# Reading a minibinder interface on a Maricaulis ferredoxin subunit

The target is a Maricaulis protein annotated as the ferredoxin subunit of a nitrite reductase or ring-hydroxylating dioxygenase, and the sequence may cover just one domain.

Target sequence: MTGMPVSGLPKAGTVLGHLDDLPDPGARASTWNDGAVILVRRGQTVTAFLNTCPHAQRPLNLPGGKVMLHEGQFIVCPVHGASFAATDGVCVGGPAAGYGLTGVEVEVVGGEVRVV

Starting minibinder, 85 residues: SIELVRQLRRLIRLLGKLIRKSSDSEERQQELRDLQAQLQRVIDLGEIFDPVSTKIFTFMYNNEVSEKDFEDVIKTIQKIIILLQ

The two are predicted to dock like this:
């Protein structure tokens, strides 16, 4: 049974996943630390956020690590529909107005997604 | 509130539209009817809305729901949540 992935930021150098394991465009909860981070792929670019909806205080993913990415652009929290821009995590709709996802700075090196 | 009930009823109607679009699957139709019944219990009995909204999102992710239907449902759920706060 997965625990709640709401801990603090992962340390620099942490490997969160691999580019080829992500749908393009698409989003998934990382396999690292029971899905503590959401990875969003758009081409060769990956953005990452802590897997916690700032309104609901619940994970953003559905079973199987699946994450709703509406129009390839907006992460949608499955609890109450709060929507966040995939680029920077800013709330663009729903009850989380004035909040945002907590970003995790990452880079892609040789297909590997690492915390910077 | 009168507006909360109006939005819950709109959500029931939106699920009805999805039922009509699921004519090739009795299983999907039944899942949607069960969600409608749960929404009616929120209206009639004051049951908690959150579990129903999550099931609706799960359904939409797992099935072919048009972009317009997805947006209509999300916006209606968003309004409901704001009214519950």
């Amino acid at each position: 049974m997965t625990g709640m992935p709401v801990s603090g930021l992962p340390k620099a150098g942490t490997v969160l996943g691999h580019l080829d394991d992500l749908p393009d465009p698409g989003a998934r909860a990382s396999t690292w630390n029971d899905g503590a981070v959401i990875l969003v792929r758009r081409g060769q670019t990956v953005t990452a956020f802590l897997n916690t909806c700032p309104h609901a205080q619940r994970p953003l993913n559905l079973p199987g690590g699946k994450v709703m990415l509406h129009e390839g652009q907006f992460i949608v929290c499955p609890v109450h529909g709060a929507s966040f821009a995939a680029t920077d995590g800013v709330c663009v709709g729903g009850p989380a107005a004035g909040y945002g996802l907590t970003g995790v700075e990452v880079e892609v090196v040789g297909g590997e997604v690492r915390v910077v | 509130s009168i507006e909360l009930v109006r939005q819950l009823r709109r959500l029931i109607r939106l699920l009805g539209k999805l039922i009509r679009k699921s004519s090739d699957s009795e299983e999907r139709q039944q899942e949607l009817r069960d969600l409608q019944a749960q929404l009616q219990r929120v209206i009639d009995l004051g049951e908690i809305f959150d579990p129903v909204s999550t099931k609706i999102f799960t359904f939409m992710y797992n099935n072919e729901v048009s972009e317009k239907d997805f947006e209509d449902v999300i916006k209606t759920i968003q309004k409901i949540i704001i009214l519950l706060q």

Every structure and binding effect described here is computed, and none is measured.

The starting design lays helices 3 and 4 against the target. On helix 3, binder D50 hydrogen-bonds to target H80, while binder S53 and T54 bond to the backbone of target V79 and P78. Binder F57, Y61 and F70 gather around target M68. On helix 4, binder I74 rests on target V76, and binder Q78 hydrogen-bonds to the backbone of target G81.

Each design is made from, and compared with, the current lead: the best design so far, initially the starting one.

## 1. T54F+Y61E

The binding prediction for T54F+Y61E is weaker than for the current lead. The variant has no reliable bound structure, so we can reason only from the old contacts.

Binder Y61 hydrogen-bonds to target R28 and lies against target L62, K66 and M68. Glutamate might suit the nearby positive charges, but it cannot replace the ring's broad surface. Phenylalanine, meanwhile, lacks the hydroxyl that binder T54 offers the target P78 backbone. Either loss could matter, and neither change is kept.

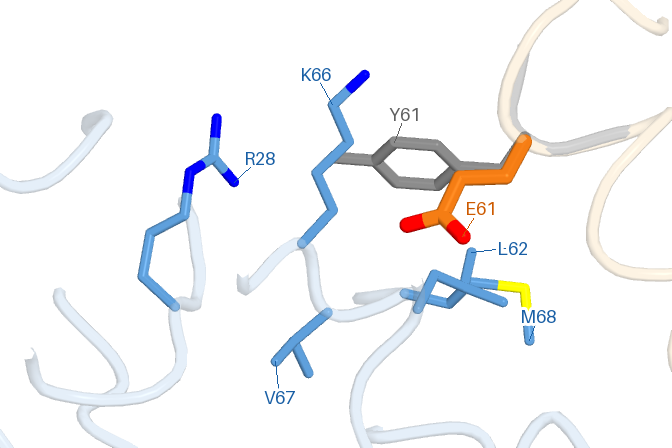
Y61E overlaid on the earlier pose, with the old side chain gray, the new one orange and target R28, L62, K66 and M68 blue. In every panel, a dashed line is a polar contact in that particular model; the description keeps to bonds found in a majority of the models.

## 2. N62I+Q78M

Against the current lead, N62I+Q78M ranks lower for predicted binding, and its placement on the target is uncertain.

Binder N62, on helix 3, only grazes target K66. Binder Q78 has more to lose, since it touches target G94 and makes a bond to the target G81 backbone that methionine cannot reproduce. That makes Q78M the likelier cause, though the pair does not isolate it. The lead stands.

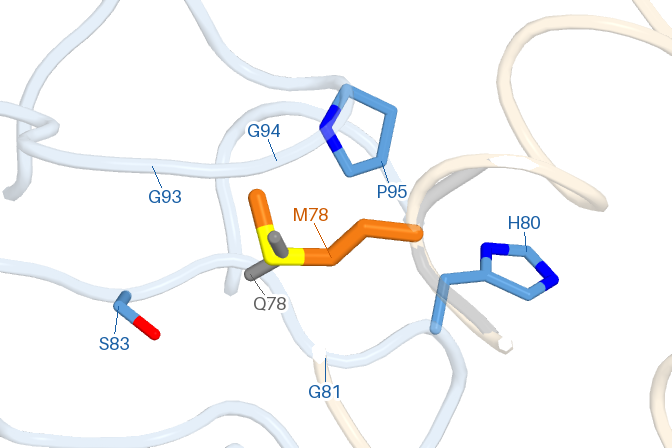
Q78M overlaid on the earlier pose, near target G81, S83 and G94.

## 3. T54Y+I74L

With T54Y+I74L, the predicted strength of binding grows greatly.

Binder Y54 gives up threonine's hydrogen bond to the target P78 backbone and instead spreads across target L62, P63 and P78. Leucine and proline offer nonpolar surfaces that suit an aromatic ring. Binder L74 keeps the contact with target V76 and also reaches target G81. Elsewhere, binder F70 meets target V76, and binder Q78 adds a hydrogen bond to target S83.

Both helices appear to fit more closely, so neither change takes sole credit. Both carry forward in the new lead.

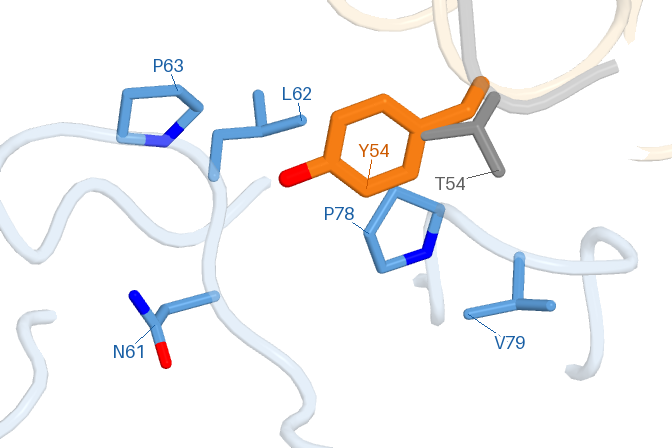
T54Y beside target L62, P63 and P78.

## 4. F70T+Q78L

F70T+Q78L appears to leave predicted affinity far lower, and no dependable complex emerges.

In the lead, binder F70 covers target M68, H70 and V76, a patch that threonine is probably too small to span. Leucine at binder position 78 has no amide to bond with target G81 and S83. The pair plausibly costs helix 4 both nonpolar and polar support, and it is set aside.

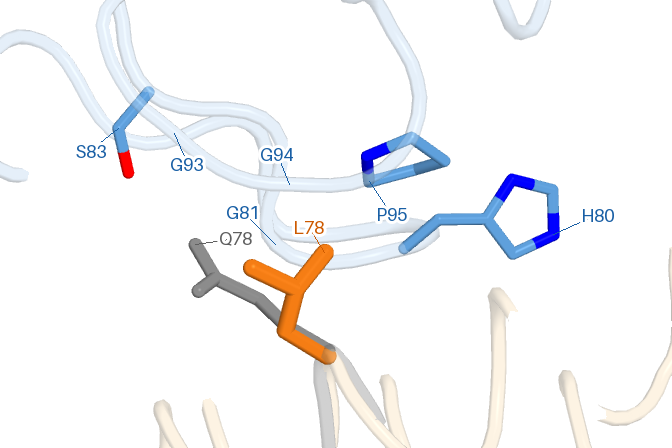
Q78L overlaid on the earlier pose, near target G81, S83 and G94.

## 5. Y54G+Q78L

For Y54G+Q78L, the computed verdict is much weaker binding, again without a trustworthy pose.

Glycine removes the binder ring that covers target L62, P63 and P78, and its flexibility can destabilize a helix. Q78L again removes the amide facing target G81 and S83. Designs 4 and 5 share Q78L, which casts suspicion on it, but each also loses an aromatic residue. The lead is unchanged.

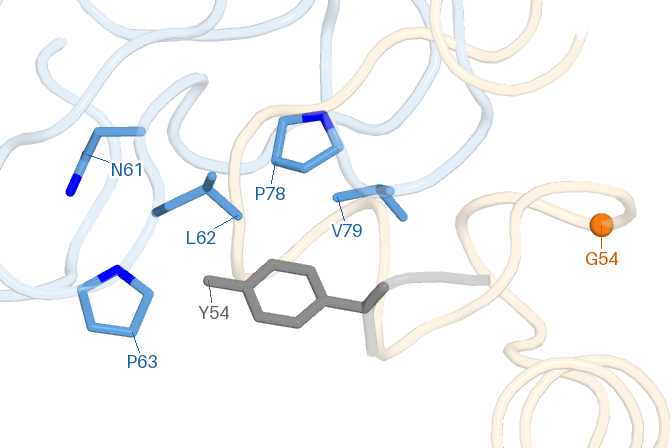
Y54G overlaid on the earlier pose, near target L62, P63 and P78.

## 6. F57M+Y61F

Compared with the current lead, F57M+Y61F ranks lower for modelled binding.

Binder M57 retains phenylalanine's contacts with target M68 and P78 but loses target V76 and G81. Binder F61 still lies against target L62, K66 and M68, but has no hydroxyl to bond with target R28. Binder F70 also leaves target V76, while binder I82 gains target G94. Even conservative swaps can shed useful interactions, and neither is kept.

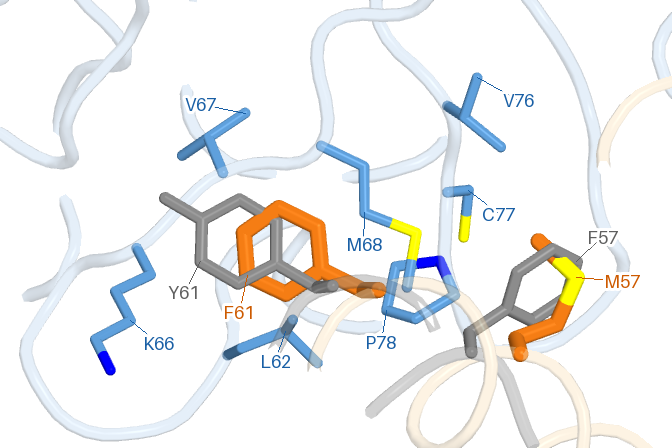
F57M+Y61F among target L62, K66, M68, V76 and P78.

## 7. Q30K+S53G

With Q30K+S53G, the expected strength of binding grows.

Binder position 30, on helix 2, makes no lasting target contact as either residue. Binder G53 loses serine's hydrogen bond to the target V79 backbone and only brushes target P78. A close approach between the negative charges of binder E67 and target E71 also disappears, although it returns in a later lead.

The contacts do not clearly explain the gain, but the serine's bond seems dispensable. Both changes enter the lead.

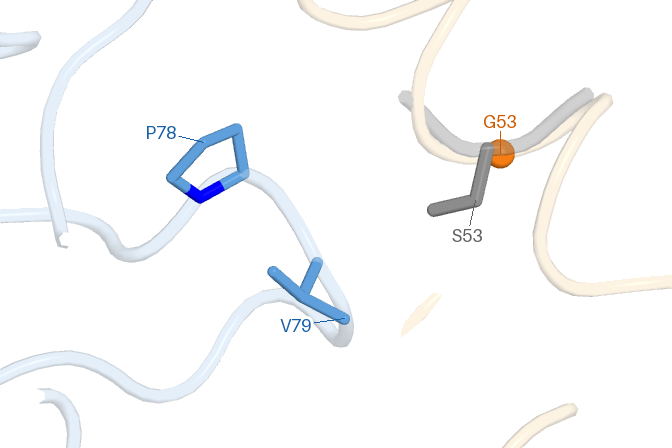
S53G beside target P78 and V79.

## 8. F57D

F57D appears to leave computed affinity far lower, with no reliable placement on the target.

Here a single change carries the result. In the lead, binder F57 sits against target M68, P78 and G81. Aspartate is short and charged, so it would probably leave this largely nonpolar patch unfilled while paying a price for shedding water. F57 stays.

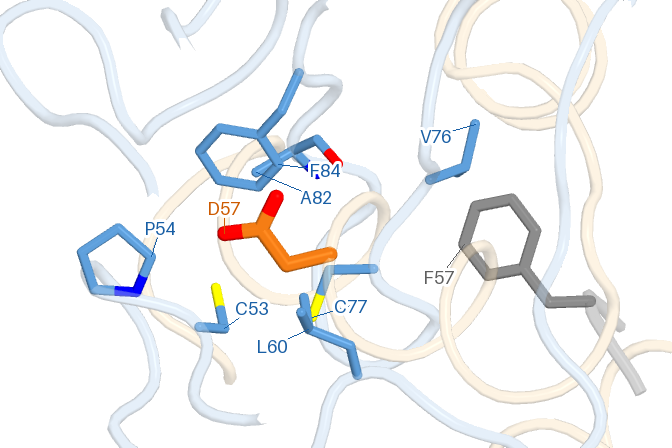
F57D overlaid on the earlier pose, with target residues including V76, C77, A82 and F84.

## 9. I81G

The binding prediction for I81G improves on the current lead.

Binder I81, on helix 4, rests against target H80 and P95, which glycine scarcely reaches. On helix 3, however, binder F49 now meets target H80, and binder D50 settles against target V79 and H80. In exchange, binder Y54 loses a contact with target V79, and binder F70 and L74 lose target V76.

Removing bulk may let helix 3 close around target H80, a reminder to look beyond the changed residue. I81G carries forward.

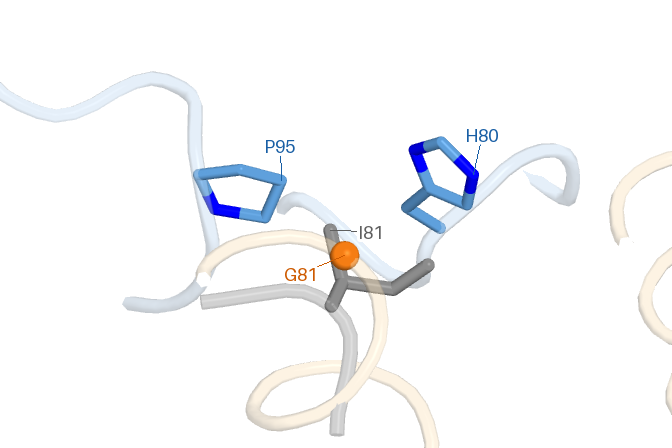
I81G beside target H80 and P95.

## 10. I77L

Set against the current lead, I77L ranks lower for predicted binding.

Binder I77, on helix 4, presses against target H80, whereas leucine makes only glancing contact. Binder D50 also loses target V79. The two side chains have the same atoms but branch at different carbons, so shape probably accounts for the difference. I77 stays.

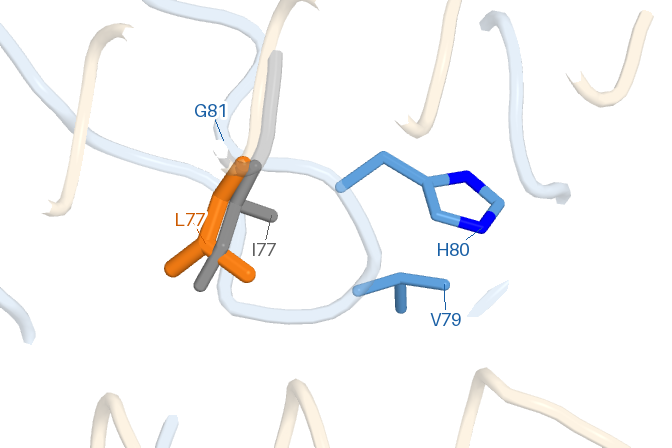
I77L near target V79, H80 and G81.

## 11. L74I+Q78M

With L74I+Q78M, the modelled strength of binding shrinks.

Restoring binder I74 regains target V76 and retains target G81. Binder M78 lies along target G81, G93 and G94 but loses glutamine's hydrogen bonds to target G81 and S83. Elsewhere, binder Y54 gains a backbone-to-backbone bond with target P78, and binder D50 fits less snugly against target H80. The added contacts apparently do not repay the losses, and the lead stands.

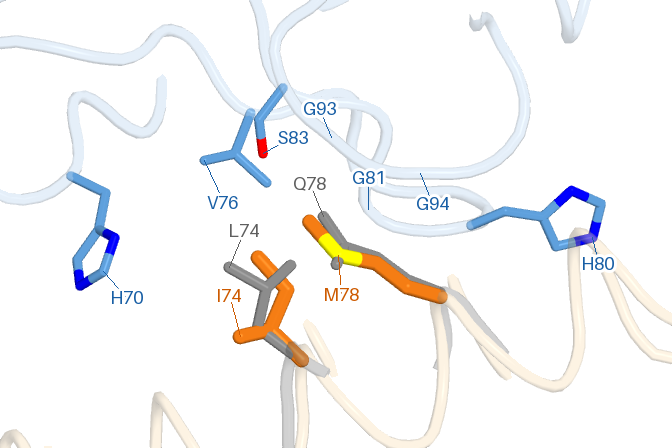
L74I+Q78M near target V76, G81, S83, G93 and G94.

## 12. F57I

F57I seems to leave predicted affinity much lower.

Binder I57 still touches target M68 and P78, but no longer reaches target V76 and G81 as the lead's phenylalanine does. Because isoleucine is also hydrophobic, this suggests that the site needs the reach and flat shape of the ring as well as its nonpolar character. F57 is retained.

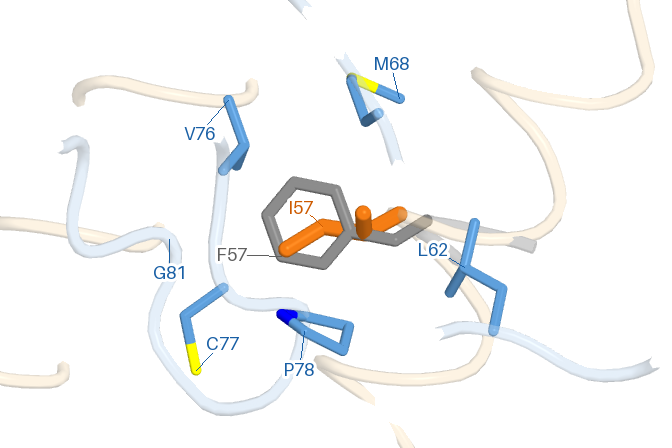
F57I among target M68, V76, P78 and G81.

## 13. T58W+E71Y

For T58W+E71Y, computed binding is essentially unchanged from the current lead.

On helix 3, binder T58 touches target P63, and tryptophan extends that to target L62 and K66. On helix 4, replacing binder E71 removes a negative charge near the target's own E71, but tyrosine only skims target H70, where glutamate sits closely. Binder Y61 also loses target M68. Gains and losses may cancel, or both positions may matter little. Neither change is adopted.

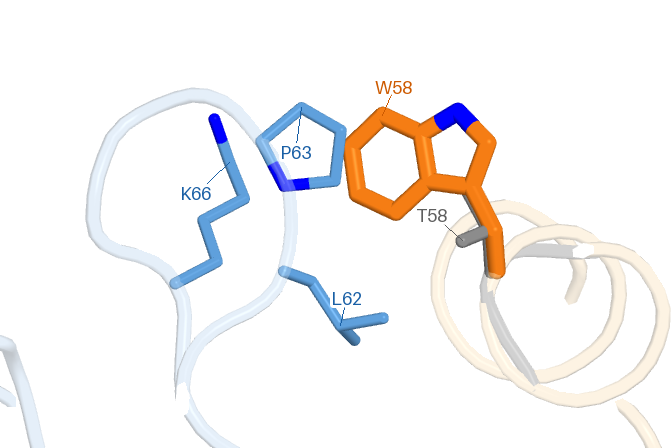
T58W beside target L62, P63 and K66.

## 14. Q78Y

Relative to the current lead, Q78Y ranks far lower for predicted binding.

Binder Y78 contacts target G81, G93 and G94 and still hydrogen-bonds to target S83. The bond to the target G81 backbone is gone, however, and binder I82 loses target G94. The methionine designs also lack that bond yet fall less, so the rigid ring may additionally fit poorly here. Q78 stays.

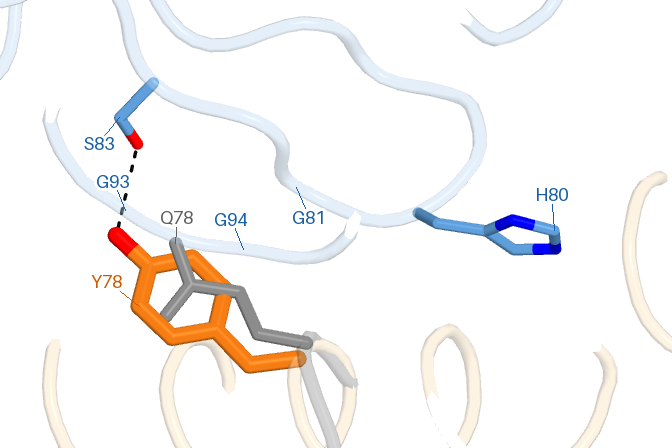
Q78Y near target G81, S83, G93 and G94.

## 15. D50T+Q78M

With D50T+Q78M, the expected strength of binding shrinks.

Binder T50 keeps a hydrogen bond to target H80 but loses aspartate's close fit against target V79 and H80. Binder M78 again covers target G81, G93 and G94 without hydrogen bonds, while binder L74 regains target V76. The result is consistent with a preference for glutamine, though D50T may contribute. Neither change is kept.

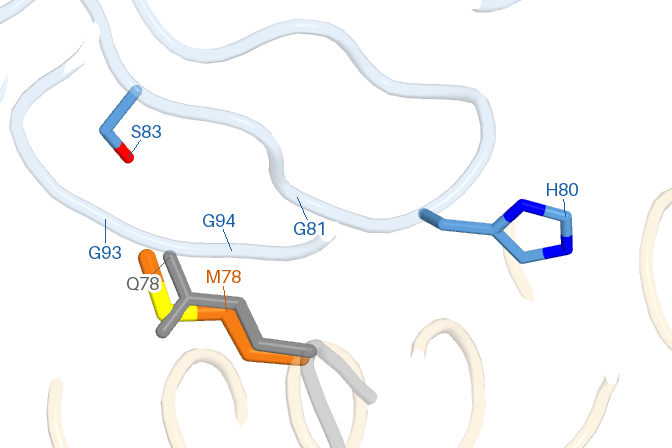
Q78M near target H80, G81, S83 and G94.

## 16. F57H+E71Q

F57H+E71Q appears to leave modelled affinity lower.

Binder H57 keeps target M68 and P78 and hydrogen-bonds to the latter's backbone, but loses target V76 and G81. Binder Q71 removes the like-charge pairing with target E71 while nearly losing target H70. Binder Y54 gains a backbone bond to target P78, and binder D50 loosens against target H80. The new bonds probably cannot offset the poorer nonpolar fit, and the lead remains.

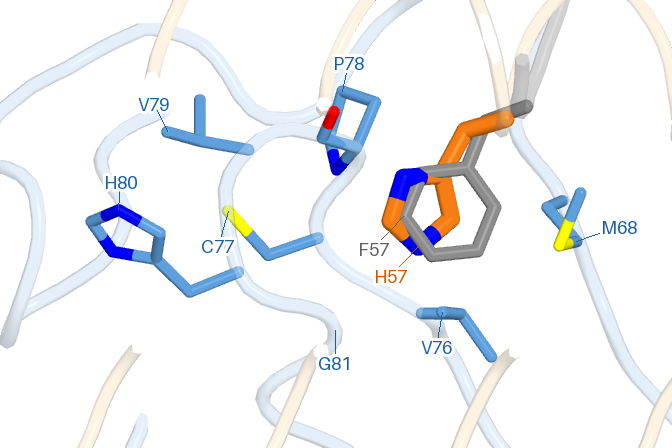
F57H among target M68, V76, P78 and G81.

## 17. F57N+I77T

The prediction for F57N+I77T is much weaker binding than the current lead's.

Like histidine, binder N57 touches target M68 and P78 and bonds to the P78 backbone, while missing target V76 and G81. Binder T77 maintains isoleucine's contact with target H80, although binder D50 sits less closely there. Given the other results at binder position 57, losing the ring is the likelier cause, but I77T is not tested alone. Neither change is kept.

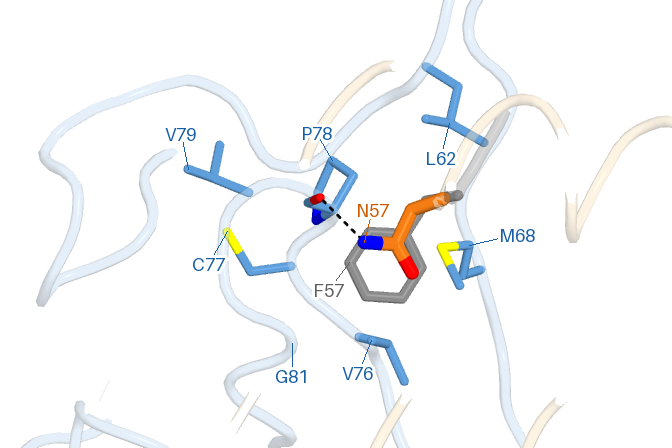
F57N among target M68, V76, P78 and G81.

## What this target wants from a binder

The best overall is design 9, which carries Q30K+S53G+T54Y+I74L+I81G. It ranks far above the start for predicted binding, and its interface is modelled with confidence.

Final sequence: SIELVRQLRRLIRLLGKLIRKSSDSEERQKELRDLQAQLQRVIDLGEIFDPVGYKIFTFMYNNEVSEKDFEDVLKTIQKIGILLQ

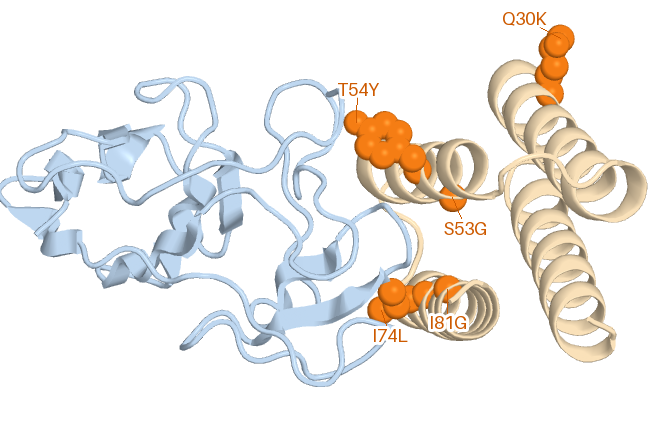
The final complex, with the target pale blue, the binder pale orange and side chains that differ from the start as orange spheres.

The predictions favor an aromatic face on helix 3. Its center is binder F57, against target M68, V76, P78 and G81. Flanking it are binder Y54, over target L62, P63 and P78, and binder Y61, which adds a hydrogen bond to target R28. Helix 4 extends the nonpolar surface with binder F70 and L74. Of these positions, only 57 is tested alone.

They also favor glutamine at binder position 78, bonding to the target G81 backbone and S83. Around target H80, the preferred arrangement is binder D50 as a hydrogen-bond partner, isoleucine at binder position 77 and glycine at binder position 81.

The changes to avoid are smaller, polar or charged replacements for binder F57, and nonpolar or bulky replacements for binder Q78. Extra bulk or an extra hydrogen bond does not by itself improve predicted binding, which appears to depend more on how well each side chain fits its patch of the target.